# Fitting an antibody to a helix and its neighbouring loops

A surface that mixes greasy and charged side chains poses a chemical problem: a binder must cover the nonpolar parts without stranding the charges away from water or a partner. This site, on the ferredoxin-like fold domain of a protein resembling large ribosomal subunit protein uL30 from Candidatus Pacearchaeota, spread such a mixture over a helix, strands and loops.

Target sequence: MIAVIRIKGQVKVRRDFEDTLNRLRLKKKYSCIVIENPKKEELGMIEKVRDFVAFGEIDSETYKKLIEARGKFSKSKTHFRLHPPRKGIESKKHFGVGKGVLGNNGKEINKLIMRML

Starting antibody Fv: VH: EVQLLESGGGLVQPGGSLRLSCAASGLTSDDDVLTWVRQAPGKGLEWVSGIIEILRLPYYADSVKGRFTISRDNSKNTLYLQMNSLRAEDTAVYYCAKSAFEDMAIDYWGQGTLVTVSS VL: DIQMTQSPSSLSASVGDRVTITCRSSQGINNDLAWYQQKPEKAPQSLIYAASRLFSGVPSRFSGSGSGTDFTLTISNLQPEDFATYYCQQVYSIPLTFGGGTKVEIK

Modelled complex:
Amino acid sequence: MIAVIRIKGQVKVRRDFEDTLNRLRLKKKYSCIVIENPKKEELGMIEKVRDFVAFGEIDSETYKKLIEARGKFSKSKTHFRLHPPRKGIESKKHFGVGKGVLGNNGKEINKLIMRML
Amino acid sequence: EVQLLESGGGLVQPGGSLRLSCAASGLTSDDDVLTWVRQAPGKGLEWVSGIIEILRLPYYADSVKGRFTISRDNSKNTLYLQMNSLRAEDTAVYYCAKSAFEDMAIDYWGQGTLVTVSS
Amino acid sequence: DIQMTQSPSSLSASVGDRVTITCRSSQGINNDLAWYQQKPEKAPQSLIYAASRLFSGVPSRFSGSGSGTDFTLTISNLQPEDFATYYCQQVYSIPLTFGGGTKVEIK
């Protein structure tokens, strides 16, 4: 089960990236999607926008807490609006570089999500 | 020319562990998809696990999730499958396979390595 | 998960025959279907991708068709080396599930 969080906002985003983000339902900064059984097309779209999002493997405990905190406005329980992360992030840096979160966070995505509830 | 060679199969007791290796040569792209496919004796093919190299995203069949871990060492061009908490139903020939990211259909198969889980 | 149903489970045919194997998916998969051939005691060999496109080196007597949920593999002018088990696989959505296989026996 993969979670994908839009980190970069809409300003000065090239149209093809914005179109891909919109197809993933990631229209606004800090929107989050959860995909249990990804299609190959969804994996391709995540790859294309990997410099605009944080993604990783969400566990069932974090998913349950995500639904409890943010699920009131999610009909499918697969799309959520998150708050800005507590203690901040470096929105232009990748995971592993300082406080960067872009790209693959692996299982650390669960900690990031908990900071954004 | 892509070549895939599996190793590490053998006999193991239930509850045991085993690590399979797949030596890959001729892989020239970051977007190759490497997978494990297994076949129990007299049975059909079953997709087990895959990794998308450029995203470093591992995927697992429900039957092995939490017990198996796929990984790749790019410096050695080697794909691994760490198998823990093995069960009798994990007995199979395990094939290493490669596909292109844009089309996930397998274009190269290894020859397979036999894993037998038995008391 | 997408279920893949192959039929028949086995068939017998003579050299020179035309045989047809079907594969049905439990939901639409566009043309994201592959076919593989497996001879006894051997690794699988890739035949077809994208429902209808032959892999390099595959004889032209093999053809694939279909889209959506219903797919066929056709072997025209069956040869002795074509006795094997044939598998379909959907490559539309993870997990990338296989069909149950169709064993083709030569009379």

H: and L: mark heavy- and light-chain residues, numbered sequentially along each chain; unprefixed residues belong to the target. However plausible they seem, all structures and binding effects here were predicted, not measured. Each round applied one or more swaps to the reference, the best design up to that point.

## The strand patch and nearby loops

Round 1 combined H:L57F/L:N30V/L:D32E. H:L57 had rested against I2 and F55, L:D32 had formed a salt bridge with K40, and L:N30 had no consistent partner. By the model, the variant was less likely to bind. It could not be placed reliably, so contacts offered no explanation.

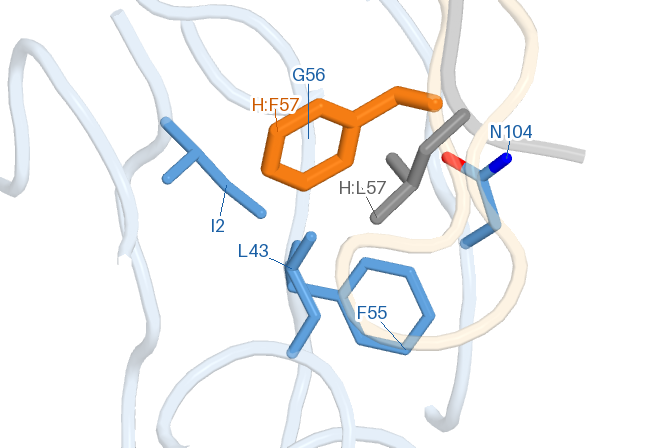
H:L57F overlaid on the earlier pose near I2 and F55, with the old side chain gray, the new one orange and target residues blue. These views use one predicted model apiece and draw its polar contacts as dashes; some don't hold up in repeat predictions, and the text doesn't count them.

Round 2 tried L:P95Q, replacing a proline that grazed N37. Binding became less likely in the model, and no dependable pose emerged. Proline restricts the backbone, so it may have helped shape CDR-L3.

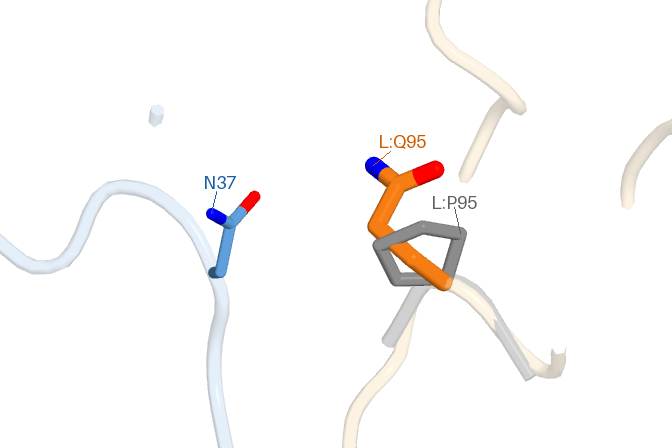
L:P95Q beside N37, overlaid on the earlier pose.

In round 3, H:L55S replaced a leucine that lay against E47 and made a backbone hydrogen bond to N104. The model judged this design less likely to bind. Its placement was uncertain, but serine plausibly offered too little nonpolar surface.

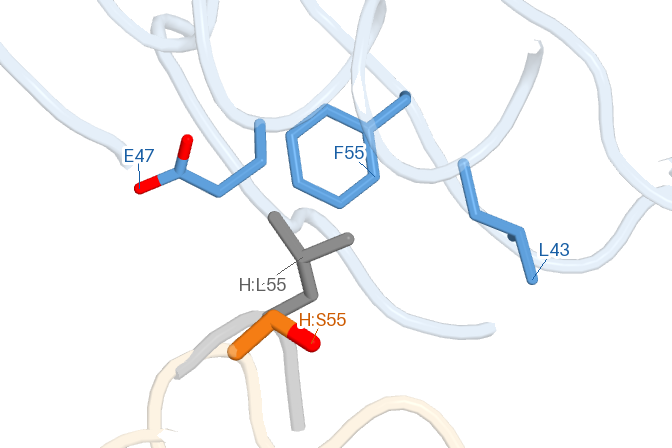
H:L55S overlaid on the earlier pose near L43, E47 and F55.

## The heavy-chain rim

Round 4 introduced H:P58K at a CDR-H2 position with no lasting target contact. The variant was far more likely to bind, by the model, and became the reference. Lysine found no steady partner either, so contacts did not explain the gain. Removing proline may have let the loop settle differently.

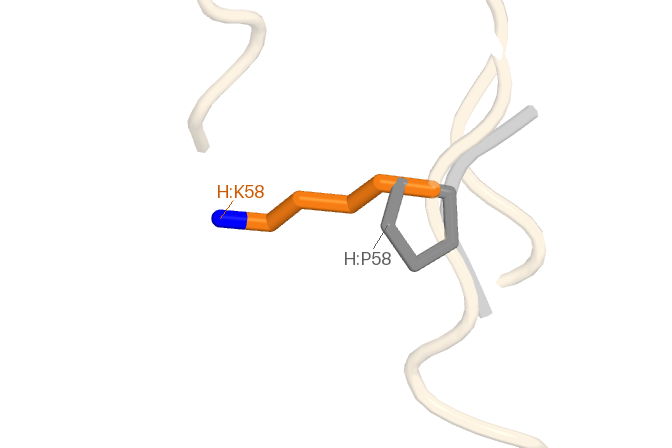
H:P58K, with no target residue close enough to draw.

Round 5 reversed a charge in CDR-H1 with H:D31R, where aspartate had no regular partner. The model made binding far more likely, and the swap was kept. Arginine formed a salt bridge with E47. Its long, positive side chain probably reached a carboxylate that the short, negative aspartate could only repel.

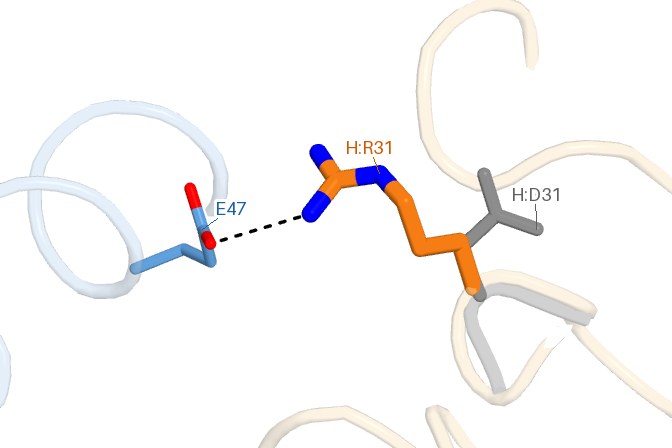
H:D31R with target residue E47.

## Around P38 and along CDR-H2

Round 6 joined H:D32Y/H:Y59I/L:I94Y. H:D32 had no stable contact, while H:Y59 and L:I94 both leaned on P38, the latter also through a hydrogen bond between backbones. This design was more likely to bind, by the model, and all three swaps were carried forward.

L:Y94 preserved the P38 interactions and also reached L43. H:I59 only brushed P38, H:Y32 found no steady partner, and L:Y92 lost its hydrogen bond to K39. Covering L43 may have helped, but no swap was tested alone.

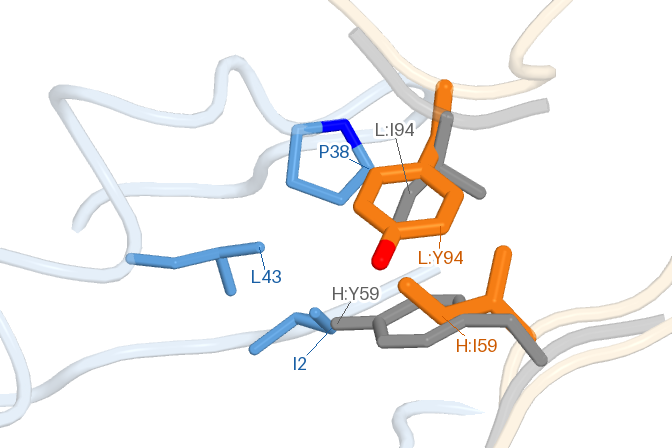
L:I94Y and H:Y59I near I2, P38 and L43.

Round 7 tested H:I54M/H:I59E/L:S93I. H:I54 had contacted E47 and R50, H:I59 had skimmed P38, and L:S93 had lain against K39 while hydrogen-bonding to the N37 backbone. Modelled binding became far less likely. Methionine retained only E47, glutamate pressed on P38, and isoleucine touched N37 and K39 without the hydrogen bond. Losing R50 or putting a charge against nonpolar proline could have contributed.

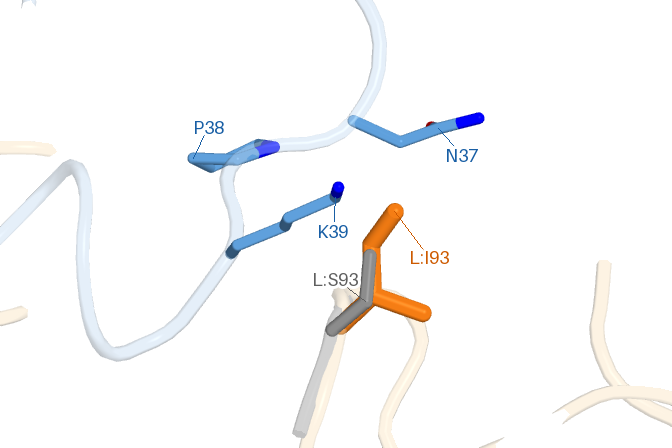
L:S93I beside N37, P38 and K39.

Round 8 brought H:L55Q/H:L57F/L:S93E. H:L55 by now nestled among L43, I46, E47 and F55, H:L57 covered I2 and F55, and L:S93 met N37 and K39. By the model, the result was far less likely to bind. The pose moved: glutamine just reached N104, the other two new residues had no steady contacts, and both H:Q55 and H:R56 lacked the backbone hydrogen bonds to N104. The paired leucines had probably helped seat the loop on the nonpolar patch.

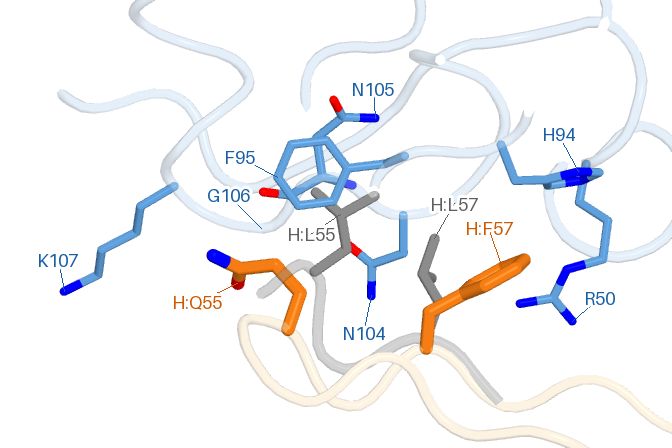
H:L55Q and H:L57F, with the old binder overlaid on the new pose near R50, F95 and N104.

## The helix face and its flanks

Round 9 made H:R56I/H:D103S/H:M104F. H:R56 had supplied a backbone hydrogen bond to N104; H:M104 had rested on K40, which H:D103 touched lightly. The variant was less likely to bind in the model. Those contacts all survived and phenylalanine added L43, leaving the decline unexplained.

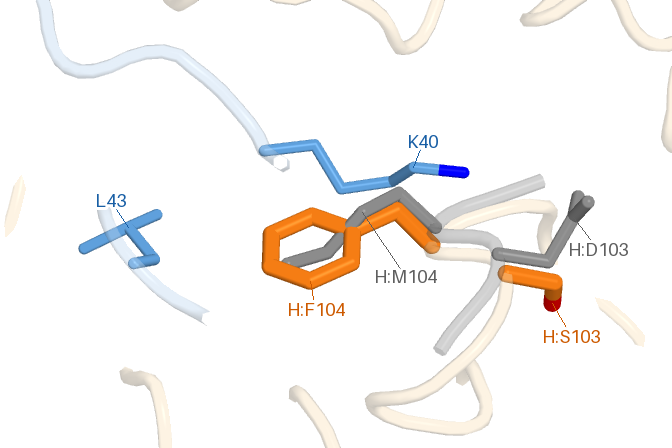
H:M104F and H:D103S near K40 and L43.

Round 10 combined H:F101W/H:D103R/L:Y94A. H:F101 had spanned L43, G44 and E47, H:D103 had grazed K40, and L:Y94 had covered P38 and L43. The model rated binding far less likely. Tryptophan stayed on L43 and G44 and hydrogen-bonded to E47, arginine still only grazed K40, and H:E102 gained a backbone hydrogen bond to K40. Alanine held P38 but lost L43. Reduced packing, or a positive charge near K40, may have outweighed the new bonds.

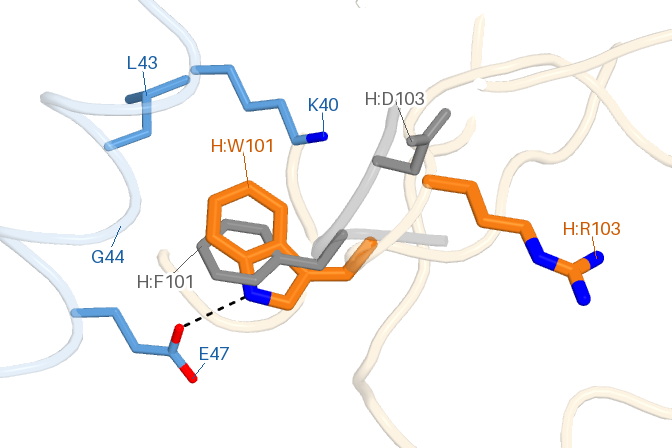
H:F101W and H:D103R with K40, L43, G44 and E47.

Round 11 changed that same phenylalanine alone, with H:F101V. This design was less likely to bind, by the model. Valine gave up L43, G44 and E47 for a glancing contact with K40. Because glycine lacks a side chain, G44 probably left a shallow surface that a broad ring could cover and valine could not.

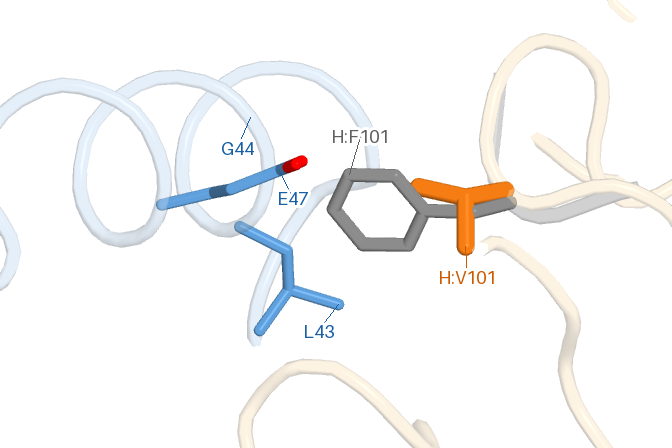
H:F101V near L43, G44 and E47.

In round 12, H:L57Y replaced the leucine lying on I2 and F55. Binding was less likely, according to the model. Tyrosine kept I2 but exchanged F55 for E57, while H:L55 lost I46. The larger, more polar side chain apparently fitted poorly and disturbed its neighbour.

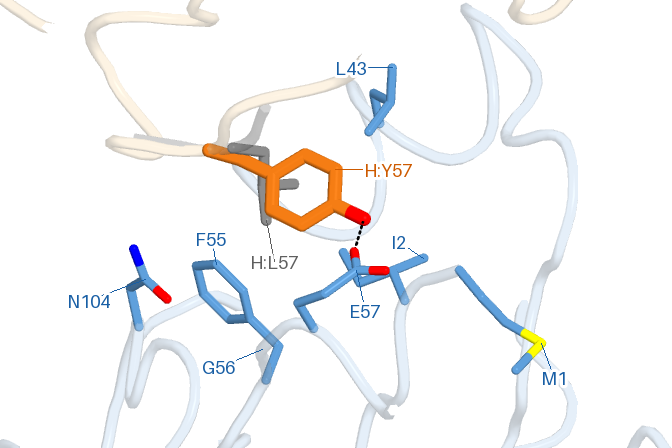
H:L57Y among I2, F55 and E57.

Round 13 applied H:F101T to the ring over L43, G44 and E47. The model found the variant less likely to bind. Threonine made only faint contact with E47. Like valine, it is short and branched, suggesting that lost reach was their shared problem.

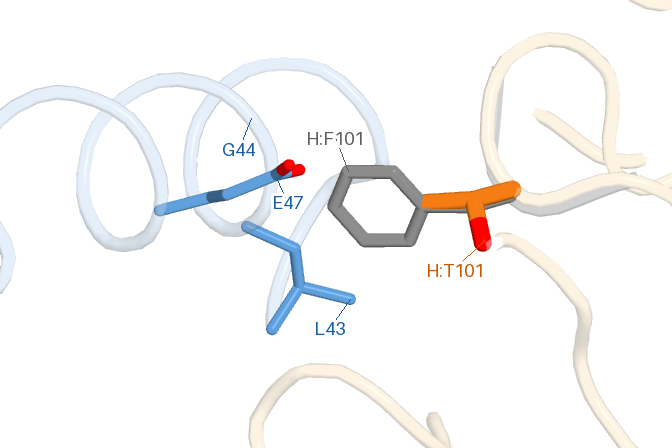
H:F101T beside L43, G44 and E47.

## The N37 to K39 loop

Round 14 tried L:S93L, replacing the serine that touched K39 and hydrogen-bonded to the N37 backbone. By the model, it was about as likely to bind, and the reference stayed unchanged. Leucine lay against both residues, so added packing may have offset the lost bond.

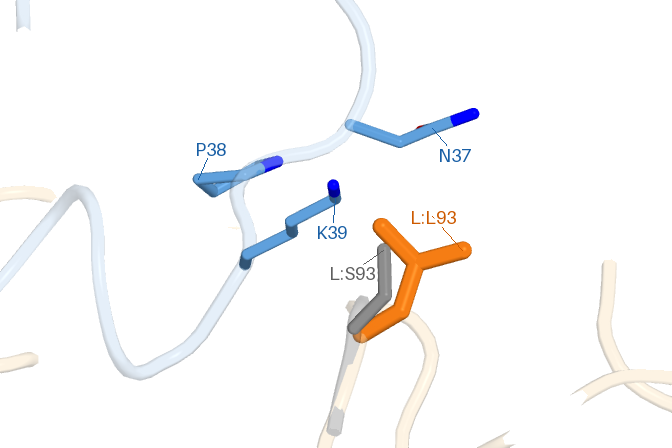
L:S93L with N37, P38 and K39.

Round 15 combined H:R56P/L:S93D/L:Y94I. H:R56 had bonded to N104, L:S93 had engaged N37 and K39, and L:Y94 had met P38 and L43. Binding became far less likely in the model. Proline retained the backbone bond to N104, but aspartate kept only K39, and isoleucine touched P38 while losing its backbone bond and L43. Isoleucine had made that bond in the starting design, so the accompanying swaps may have altered how CDR-L3 sat.

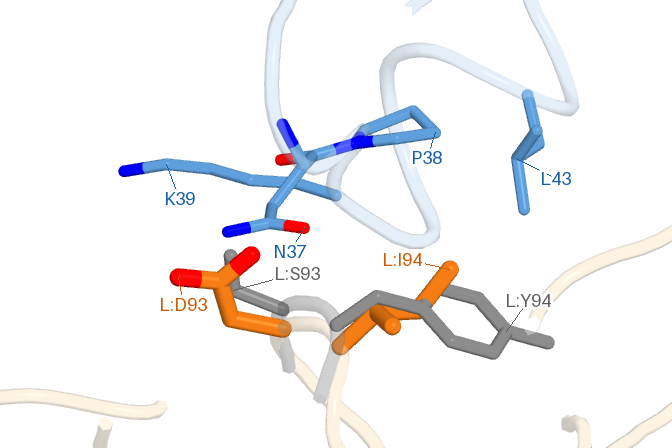
L:Y94I and L:S93D near N37, P38, K39 and L43.

## The whole interface

The best design came from round 6 and carried H:D31R/H:D32Y/H:P58K/H:Y59I/L:I94Y. By the model, it was far more likely to bind than the start, and its interface was predicted with confidence.

Final sequence: VH: EVQLLESGGGLVQPGGSLRLSCAASGLTSDRYVLTWVRQAPGKGLEWVSGIIEILRLKIYADSVKGRFTISRDNSKNTLYLQMNSLRAEDTAVYYCAKSAFEDMAIDYWGQGTLVTVSS VL: DIQMTQSPSSLSASVGDRVTITCRSSQGINNDLAWYQQKPEKAPQSLIYAASRLFSGVPSRFSGSGSGTDFTLTISNLQPEDFATYYCQQVYSYPLTFGGGTKVEIK

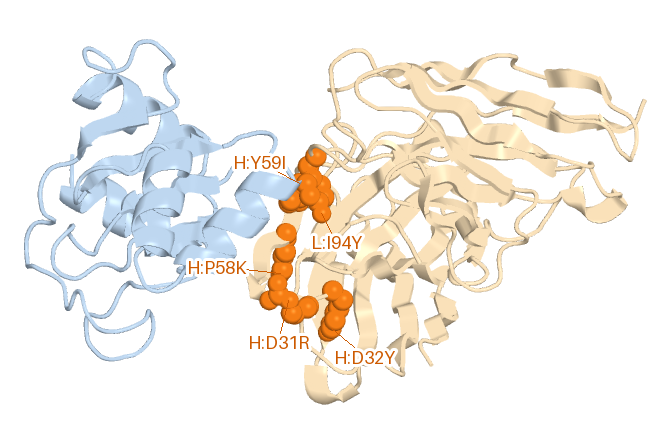
The final complex, with the target pale blue, the binder pale orange and side chains that differ from the start as orange spheres.

The predictions favored a nonpolar centre: leucines at H:55 and H:57 over I2, L43, I46 and F55, and phenylalanine at H:101 across the helix at G44. Around it, complementary charges paired H:R31 with E47 and L:D32 with K40, while backbone hydrogen bonds tied CDR-H2 to N104 and CDR-L3 to P38 and K40. They also favored lysine over proline at H:58 and, though tested only in combination, tyrosine at L:94. Either serine or leucine suited L:93.

The changes to avoid, by these predictions, were short side chains at H:101, polar ones at H:55, aromatic rings at H:57 and glutamine in place of L:P95. Acidic residues at L:93 were suspect, but were never tried alone.